# Tuning a minibinder against S-adenosylmethionine decarboxylase proenzyme

The target was S-adenosylmethionine decarboxylase proenzyme from Alteromonadaceae.

Target sequence: MRLVSQQASVKGKHLLINLYEAKHLTSCTYIEEQLERVVRLCGATLLDINIHSFGENQGVTGVAMLAESHISIHTWPENGFAAIDVFMCGDCDPENAVAPLEAAFEAKRIEVTCIHRGTVGNSEKALK

Starting binder sequence: QYHLIVPLDTKNASEVTFTYVSGGVEKLVRYKDDDINGRQEYTLPVDDDKSGYDVTIEYNVDGEKKVLEKSYKAERVPQ

Predicted complex (target, then binder):
Amino acid sequence: MRLVSQQASVKGKHLLINLYEAKHLTSCTYIEEQLERVVRLCGATLLDINIHSFGENQGVTGVAMLAESHISIHTWPENGFAAIDVFMCGDCDPENAVAPLEAAFEAKRIEVTCIHRGTVGNSEKALK
Amino acid sequence: QYHLIVPLDTKNASEVTFTYVSGGVEKLVRYKDDDINGRQEYTLPVDDDKSGYDVTIEYNVDGEKKVLEKSYKAERVPQ
């Protein structure tokens, strides 16, 4: 991949994931299951998870607390939209969350922004 | 407020993926099935009105995988 030809050392990767025209956005049980699966696929360790429903057929908000940081989700079933962030440090692969989340919520369009947190190395010096 | 307008005929494609950098960060936008059939234009969010964004485009057309690398100018999002 040409956009990552230079590999600076970073403390963590933070993916901001927008799912559009998505389904299955109101079930706390389903969402909890999918986040637990994603944690395993990314090589992370789940410490705790809390999912809150705003009511029957309403949105859900939730956080999975990891040894490596966190995953959070907030859903708007009325718009078919979910906002998910996946933040992981160490040797985890947060990019492994993208395809499973896209499939689990049957999203027709996805937008991902990858932010590097705590970059150490040569590439940040060039920006000064 | 800004986007790239990408003219692309993806007739008979099932998925198209765009990867690019905006504001110093990597971005991926993917469209699937019902959102791409018959579509001839795609919009990609960007952070400013820069004149050249390099975009990698991956999709299948008529059973052949395509990988394109093209540059686009940012345009203001109309309301």
């Amino acid at each position: 991949m040409r956009l990552v030809s230079q590999q600076a050392s970073v403390k963590g990767k933070h993916l901001l994931i927008n799912l559009y025209e998505a389904k299955h956005l109101t079930s706390c049980t389903y969402i909890e299951e999918q986040l637990e699966r994603v944690v395993r696929l990314c090589g992370a360790t789940l410490l705790d998870i809390n999912i809150h429903s705003f009511g029957e057929n309403q949105g859900v908000t939730g956080v999975a607390m990891l040894a490596e940081s966190h995953i959070s989700i907030h859903t708007w079933p009325e718009n078919g939209f979910a906002a998910i962030d996946v933040f992981m440090c160490g040797d985890c692969d947060p990019e492994n969350a993208v395809a499973p989340l896209e499939a689990a919520f049957e999203a027709k369009r996805i937008e991902v922004t990858c932010i590097h947190r705590g970059t150490v190395g040569n590439s940040e010096k060039a920006l000064k | 407020q800004y986007h790239l307008i990408v003219p692309l005929d993806t007739k008979n494609a099932s998925e198209v993926t765009f990867t690019y950098v905006s504001g110093g960060v990597e971005k991926l936008v993917r469209y699937k099935d019902d959102d791409i059939n018959g579509r001839q234009e795609y919009t990609l969010p960007v952070d400013d009105d820069k004149s050249g964004y390099d975009v990698t485009i991956e999709y299948n057309v008529d059973g052949e995988k395509k990988v394109l690398e093209k540059s686009y100018k940012a345009e203001r999002v109309p309301q």

All structures and outcomes here were computed predictions, not measurements from an assay.

## 1. p.Lys32Tyr and p.Pro45Leu

According to the model, p.Lys32Tyr with p.Pro45Leu likely diminished binding greatly relative to the starting design. Lys32, on the binder's third strand, had formed a salt bridge with target Glu102 and lain against target Lys108, their backbones hydrogen-bonded. Pro45, on the fourth strand, had grazed target Glu111. The variant could not be placed reliably on the target, so the loss of the charge pair was only a possible cause.

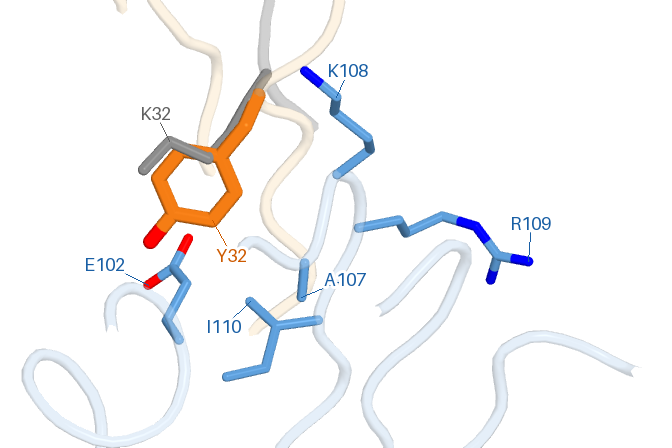
Binder p.Lys32Tyr overlaid on the earlier design's pose, with the old side chain gray, the new one orange, and target Glu102 and Ala107 to Ile110 blue. Only one of the repeated predictions is pictured each time, with dashes for its possible hydrogen bonds; a bond that most other predictions lack is treated as absent in the text.

## 2. p.Arg30His and p.Pro45Ile

With p.Arg30His and p.Pro45Ile, the binder was predicted to hold the target far more loosely. On its third strand, His30 kept arginine's backbone hydrogen bond and packing with target Ile110, but the salt bridge to target Glu102 became a hydrogen bond. Histidine is shorter and mostly uncharged, plausibly a poorer partner for glutamate. Binder Ile45 made no lasting contact, though its share of the loss could not be separated.

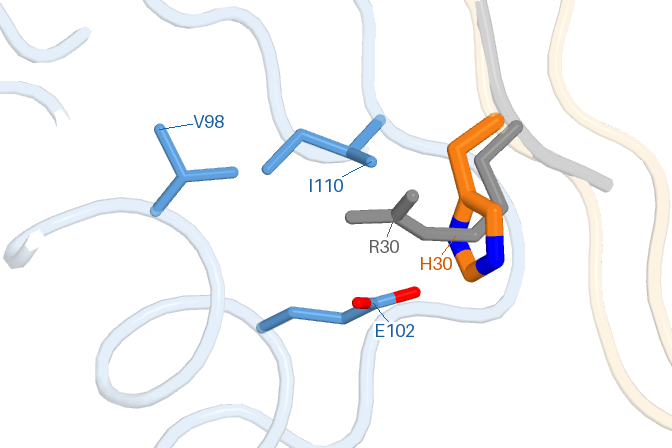
Binder p.Arg30His beside target Val98, Glu102 and Ile110.

## 3. p.Leu28Glu and p.Glu69Asp

Adding p.Leu28Glu and p.Glu69Asp was expected to make binding weaker. Leu28, on the binder's third strand, had rested against target Val112. Glutamate preserved the backbone hydrogen bond to that residue, but gave up the packing and brought a negative charge near target Glu95. Lost hydrophobic contact and repulsion seemed the likelier causes, since binder position 69, on the sixth strand, had no steady contact in either form.

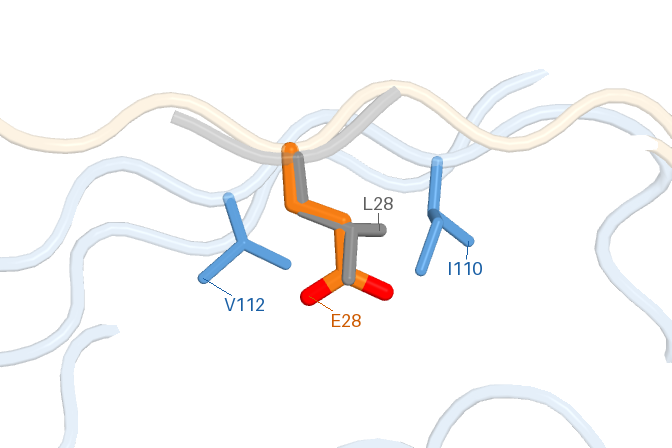
Binder p.Leu28Glu with target Ile110 and Val112.

## 4. p.Lys27Val and p.Pro45Met

The p.Lys27Val and p.Pro45Met substitutions compromised predicted affinity. Lys27, on the binder's third strand, had hydrogen-bonded to target Thr113. Valine's short, nonpolar side chain cannot do that, and it only brushed target Val112 and Thr113. Binder Met45 lost proline's faint contact with target Glu111. Binder Leu28 gained packing against target Ile110, apparently too little to compensate, and the starting design remained the running best.

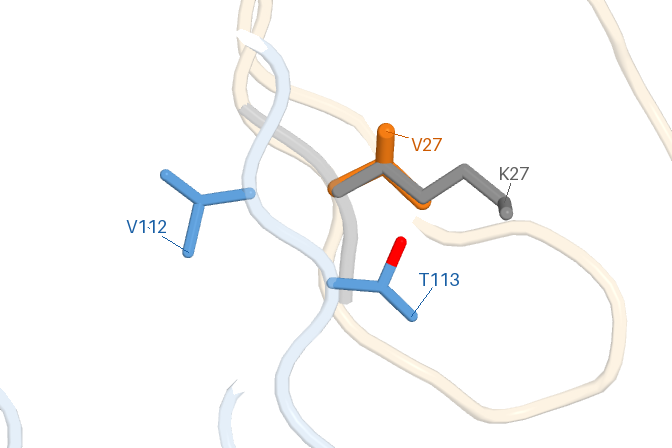
Binder p.Lys27Val near target Val112 and Thr113.

## 5. p.Val25Ala

From what the model said, p.Val25Ala likely enhanced binding. Val25, early in the binder's third strand, had leaned on target Thr113, whereas alanine only skimmed target Thr113, Cys114 and Ile115. Farther along, binder Lys32 gained packing against target Glu102. Removing a branched side chain may have let the strand settle better, although the local contacts alone did not explain the gain. This variant became the running best.

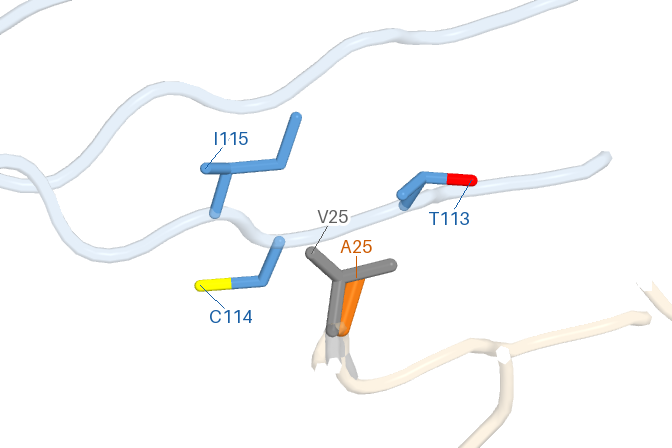
Binder p.Val25Ala alongside target Thr113, Cys114 and Ile115.

## 6. p.Gly23Asn and p.Glu26Ser

Carrying p.Gly23Asn and p.Glu26Ser, the binder was predicted to bind much like the running best. Its loop position 23 made no persistent contact before or after. On its third strand, Ser26 retained glutamate's backbone hydrogen bond to target Cys114. A bond between main chains needs no particular side chain, which probably explained the tolerance. Neither substitution was kept.

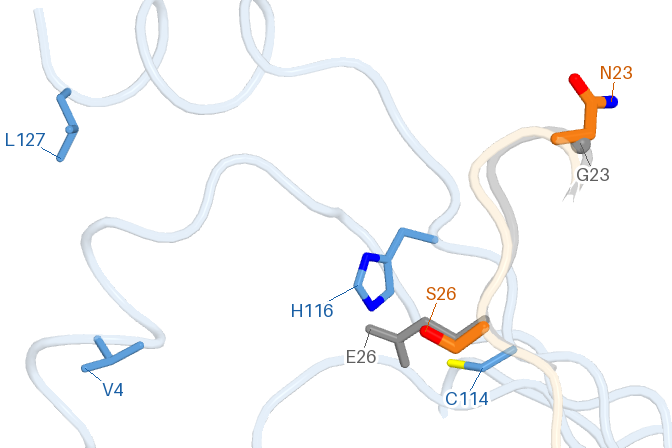
Binder p.Glu26Ser and p.Gly23Asn with target Val4, Cys114, His116 and Leu127.

## 7. p.Lys27Phe and p.Leu28Ile

Introducing p.Lys27Phe and p.Leu28Ile was expected to make binding much weaker. Binder Phe27 lay against target Thr113 but could not supply lysine's hydrogen bond to it. Binder Ile28 kept the backbone bond and packing with target Val112 while losing leucine's contact with target Ile110. Either the missing polar group or the altered hydrophobic shape could have mattered, and this variant alone could not distinguish them.

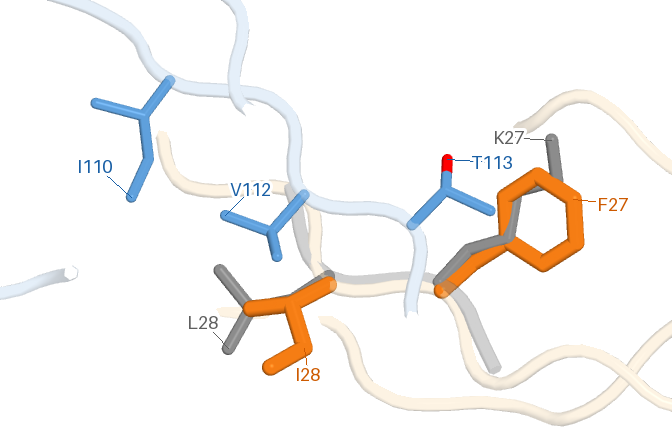
Binder p.Leu28Ile and p.Lys27Phe beside target Ile110, Val112 and Thr113.

## 8. p.Val29Glu

The p.Val29Glu substitution lowered computed affinity. Val29, on the binder's third strand, had sat against target Glu111. Glutamate stayed there and gained a salt bridge to target Arg109, but also set its negative charge beside that of target Glu111. Binder Glu15 came near target Glu102 as well. Repulsion, perhaps with the loss of valine's preference for strands, seemed to outweigh the new attraction: an added charge has to suit all its neighbours.

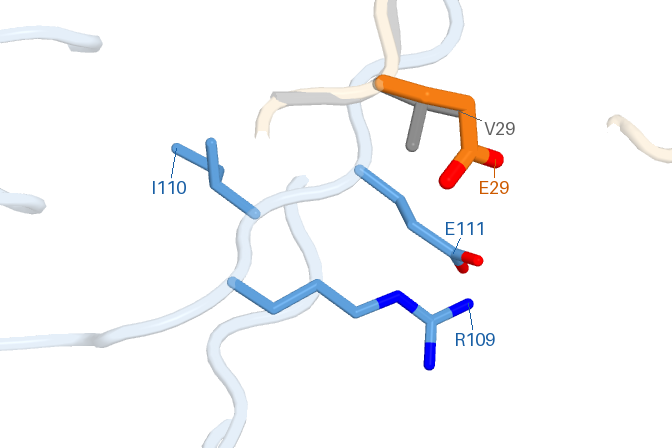
Binder p.Val29Glu with target Arg109, Ile110 and Glu111.

## 9. p.Glu26Lys and p.Leu28Ile

By the model's account, p.Glu26Lys with p.Leu28Ile likely had little effect on binding. Binder Lys26 kept the backbone bond to target Cys114 and added a salt bridge to target Glu95. Binder Ile28 again lost contact with target Ile110, and binder Glu15 approached target Glu102. Gains and losses might have cancelled; otherwise, isoleucine was tolerable, pointing to binder Phe27 as the main problem in variant 7. The running best was unchanged.

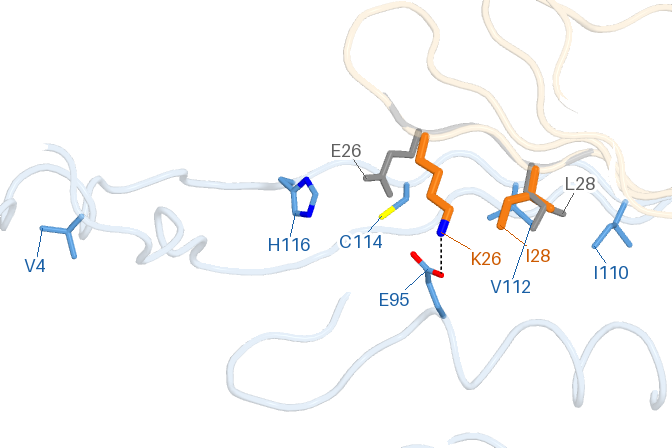
Binder p.Glu26Lys and p.Leu28Ile among target Val4, Glu95, Ile110, Val112, Cys114 and His116.

## 10. p.Leu28Glu and p.Arg30Gln

With p.Leu28Glu and p.Arg30Gln, the binder was modelled as binding far more loosely. Its Leu28 had covered target Ile110 and Val112, and its Arg30 had paired with target Glu102. No trustworthy arrangement emerged for the variant, leaving its contacts unknown. Placing a charge on a hydrophobic patch while removing a nearby salt bridge plausibly cost the strand too much support.

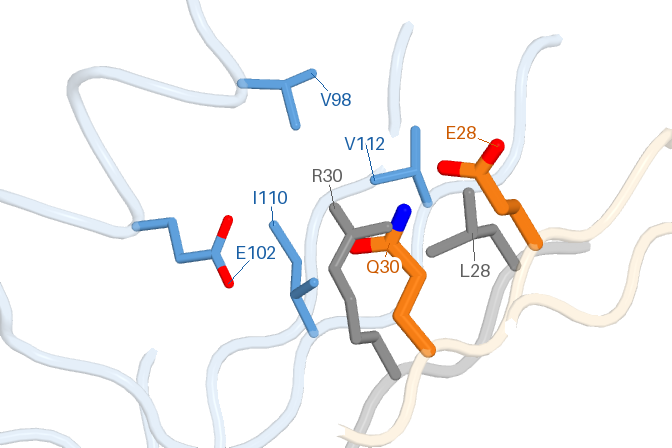
Binder p.Arg30Gln and p.Leu28Glu with target Val98, Glu102, Ile110 and Val112.

## 11. p.Gly24Phe and p.Pro45Lys

Adding p.Gly24Phe and p.Pro45Lys was expected to leave binding about the same. Gly24, in a binder loop, had lacked a steady partner, and phenylalanine reached target Ile115. Binder Lys45 grazed target Glu111 as proline had, without forming a salt bridge. An aromatic ring suits isoleucine chemically, yet the extra contact brought no evident benefit in this pairing, and neither substitution was carried forward.

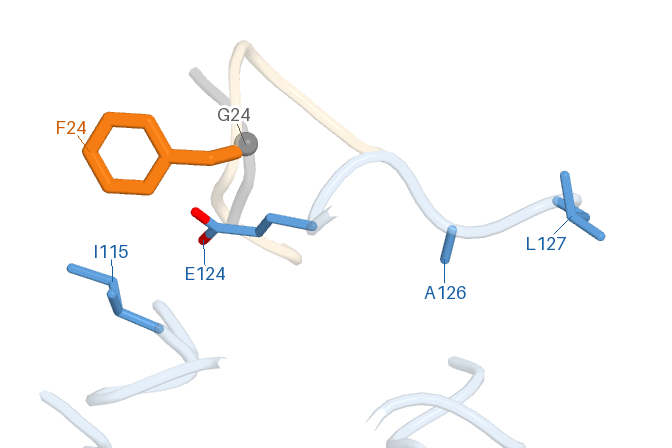
Binder p.Gly24Phe near target Ile115, Glu124, Ala126 and Leu127.

## 12. p.Ala25Asn and p.Glu41Gln

The p.Ala25Asn and p.Glu41Gln substitutions boosted predicted affinity. Binder Asn25 nestled against target Thr113, replacing alanine's glancing contacts. A small polar amide may suit a threonine neighbour better than the original valine did, though no hydrogen bond appeared. Gln41 removed a negative charge from the binder's fourth strand, with no steady target contact before or after. Neither could be credited alone, and both entered the running best.

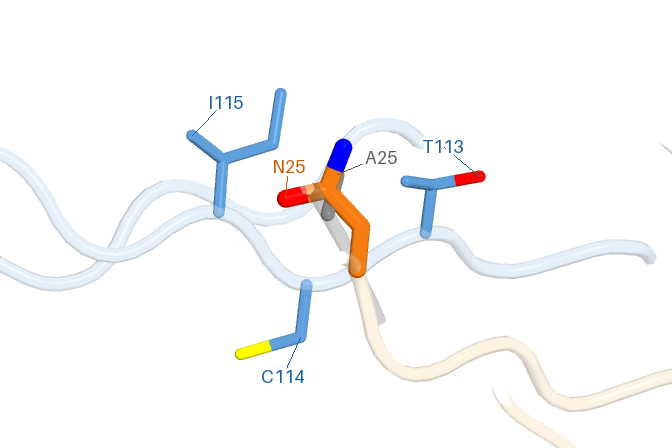
Binder p.Ala25Asn beside target Thr113, Cys114 and Ile115.

## 13. p.Asp35His and p.Pro45Asn

From what the model said, p.Asp35His with p.Pro45Asn likely made no appreciable difference to binding. Asp35, in a binder loop, had sat near the like-charged target Glu21. Histidine hydrogen-bonded to that glutamate and rested against both it and target Lys108, while binder Asn45 lost the light contact with target Glu111. The loop chemistry looked more favorable, so the contacts did not readily explain the flat result. Both substitutions were left behind.

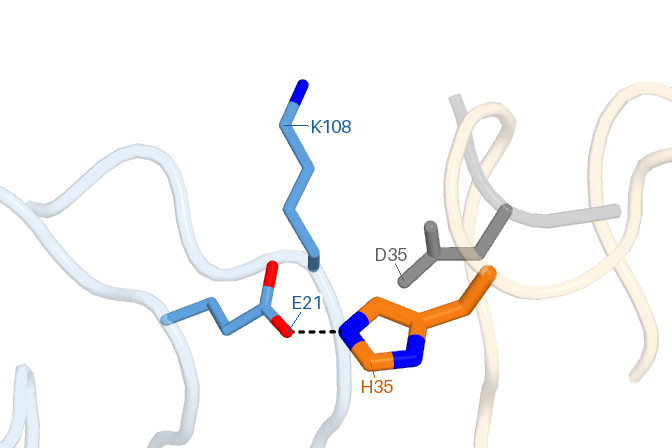
Binder p.Asp35His with target Glu21 and Lys108.

## 14. p.Asn25Val and p.Lys27Arg

Bearing p.Asn25Val and p.Lys27Arg, the binder was predicted to bind much more loosely. Its Val25 lay against target Thr113, as asparagine had. Its Arg27 hydrogen-bonded to the same threonine, which lysine had simply rested against in the running best. These contacts did not account for so large a loss. Valine had already fared worse than alanine in variant 5, making its return a suspect, but the bulkier arginine could also have contributed.

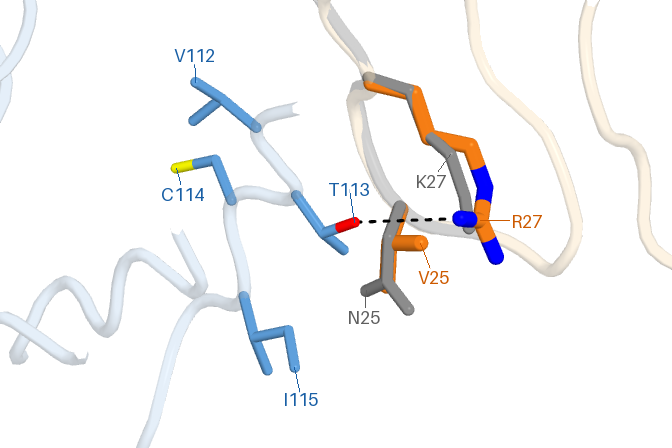
Binder p.Asn25Val and p.Lys27Arg alongside target Val112 to Ile115.

## 15. p.Tyr31Gln and p.Lys32Arg

Adding p.Tyr31Gln and p.Lys32Arg was expected to make binding tighter. Tyr31, on the binder's third strand, had lain against target Arg109. Glutamine, whose amide both donates and accepts hydrogen bonds, kept that packing and bonded to target Arg109 and the backbone of target Lys108. Binder Arg32 retained the backbone bond to target Lys108 and leaned on that residue instead of target Glu102.

Elsewhere, binder Thr43 gained a backbone hydrogen bond to target Arg109, and binder Asp35 no longer sat close to target Glu21. The richer polar network plausibly explained the gain, and both substitutions joined the running best.

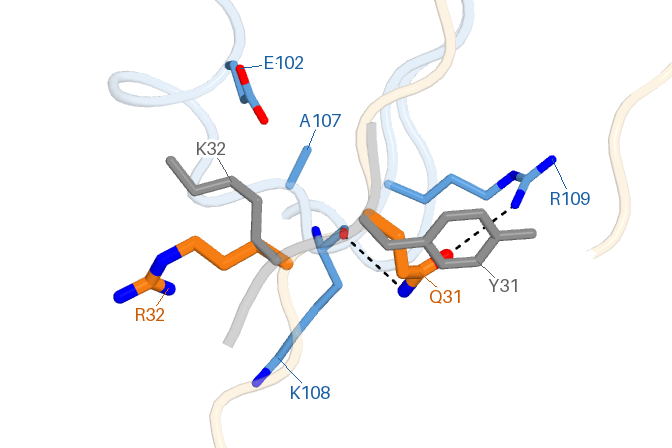
Binder p.Lys32Arg and p.Tyr31Gln with target Glu102, Ala107, Lys108 and Arg109.

## 16. p.Pro7Thr and p.Arg32Lys

The p.Pro7Thr and p.Arg32Lys substitutions essentially spared modelled affinity. Position 7, on the binder's first strand, had no stable contact either way. Binder Lys32 reproduced arginine's backbone bond and packing with target Lys108, although binder Gln31 lost its bond to that residue's backbone. Either long, positive side chain seemed acceptable, suggesting that glutamine had mattered more in variant 15. Neither change was retained.

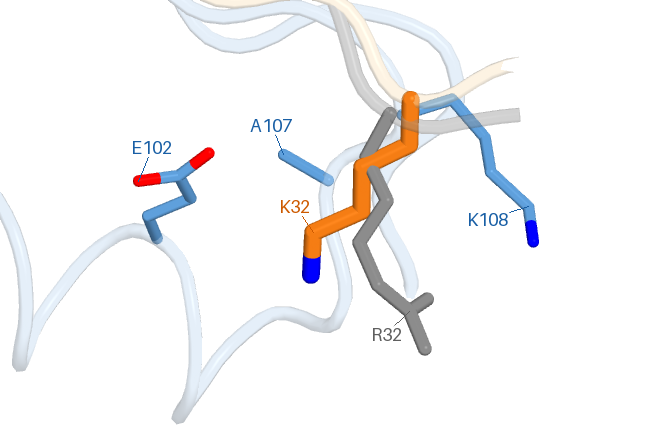
Binder p.Arg32Lys near target Glu102, Ala107 and Lys108.

## 17. p.Arg32Phe and p.Thr43Ser

According to the model, p.Arg32Phe with p.Thr43Ser likely diminished binding severely. Binder Arg32 had engaged target Lys108, and Thr43, on the binder's fourth strand, had bonded to target Arg109. The variant's placement was too uncertain for new contacts to be read. The resemblance to variant 1 suggested that an aromatic ring was a poor replacement for a flexible, positive side chain at binder position 32, although both variants carried another substitution.

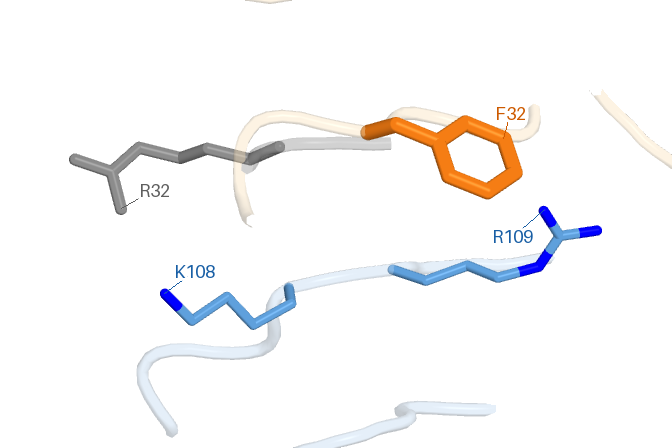
Binder p.Arg32Phe overlaid on the earlier design's pose, with target Lys108 and Arg109.

## 18. p.Lys27Trp and p.Pro45Lys

With p.Lys27Trp and p.Pro45Lys, the binder was predicted to hold the target more loosely. Its Trp27 kept lysine's packing against target Thr113 but lost the hydrogen bond. Its Pro45 had by now settled against target Glu111, whereas Lys45 only brushed target Asn18, Tyr20 and Glu111. A salt bridge between binder Asp34 and target Lys108 also disappeared. Any of these losses could have contributed, though the result fitted a recurring preference for lysine at binder position 27.

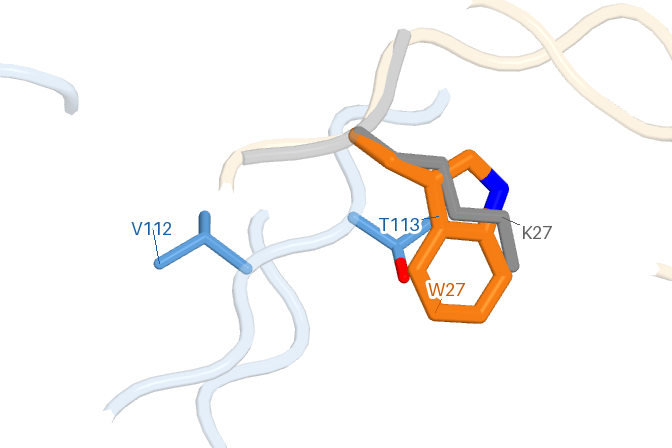
Binder p.Lys27Trp beside target Val112 and Thr113.

## 19. p.Glu26Lys

Adding p.Glu26Lys alone was expected to make binding scarcely different. Binder Lys26 preserved the backbone bond to target Cys114 and again formed a salt bridge with target Glu95. Such a pair may barely repay the cost of shedding water and restraining a flexible side chain. The substitution was not kept, but its neutrality suggested that it had not masked a large penalty from p.Leu28Ile in variant 9.

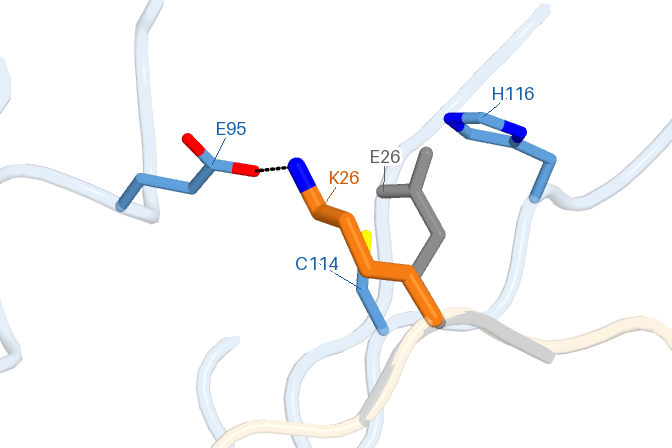
Binder p.Glu26Lys with target Glu95, Cys114 and His116.

## The resulting design

The overall best was variant 15, which differed from the start by p.Val25Asn, p.Tyr31Gln, p.Lys32Arg and p.Glu41Gln. It was predicted to bind far better than the starting design, and its interface was modelled with confidence.

Final binder sequence: QYHLIVPLDTKNASEVTFTYVSGGNEKLVRQRDDDINGRQQYTLPVDDDKSGYDVTIEYNVDGEKKVLEKSYKAERVPQ

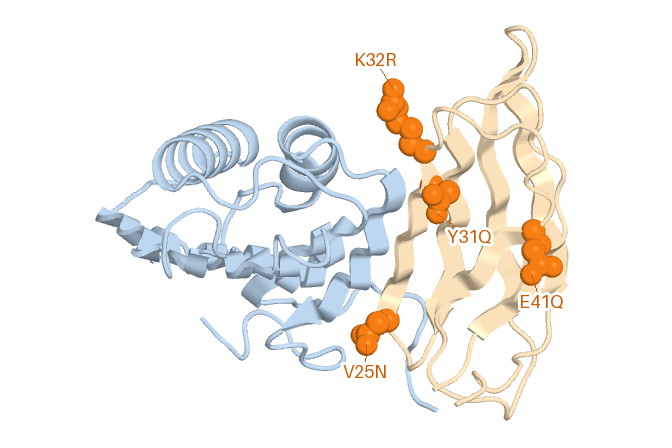
The whole final complex, with the target pale blue, the binder pale orange, and side chains that differed from the start as orange spheres.

## What this target wanted from a binder

The predictions favored a binder strand paired with the target's strand, with backbone hydrogen bonds from binder positions 26, 28, 30 and 32 to target Cys114, Val112, Ile110 and Lys108, respectively. Binder position 26 accepted glutamate, serine or lysine. Position 28 suited a hydrophobic leucine, or apparently isoleucine, against target Val112. Position 30 did best with arginine reaching target Glu102, and position 32 with lysine or arginine.

At the binder's alternating positions, the favored designs had asparagine or alanine at 25 and lysine at 27, both by target Thr113, an uncharged valine at 29 against target Glu111, and a hydrogen-bonding glutamine at 31 by target Lys108 and Arg109. Binder Asp34, Thr43 and Pro45 added support at target Lys108, Arg109 and Glu111, respectively.

The predictions argued against valine at binder position 25 and glutamate at 29, each supported by a single-substitution comparison. Paired substitutions also cautioned against glutamate at 28, aromatic rings at 32, and replacing binder Lys27 or Arg30. Variants with extra contacts at binder positions 24, 26 and 35 brought no clear predicted gain, so the favored course was to preserve the strand pairing and match each side chain along it to all of its target neighbours.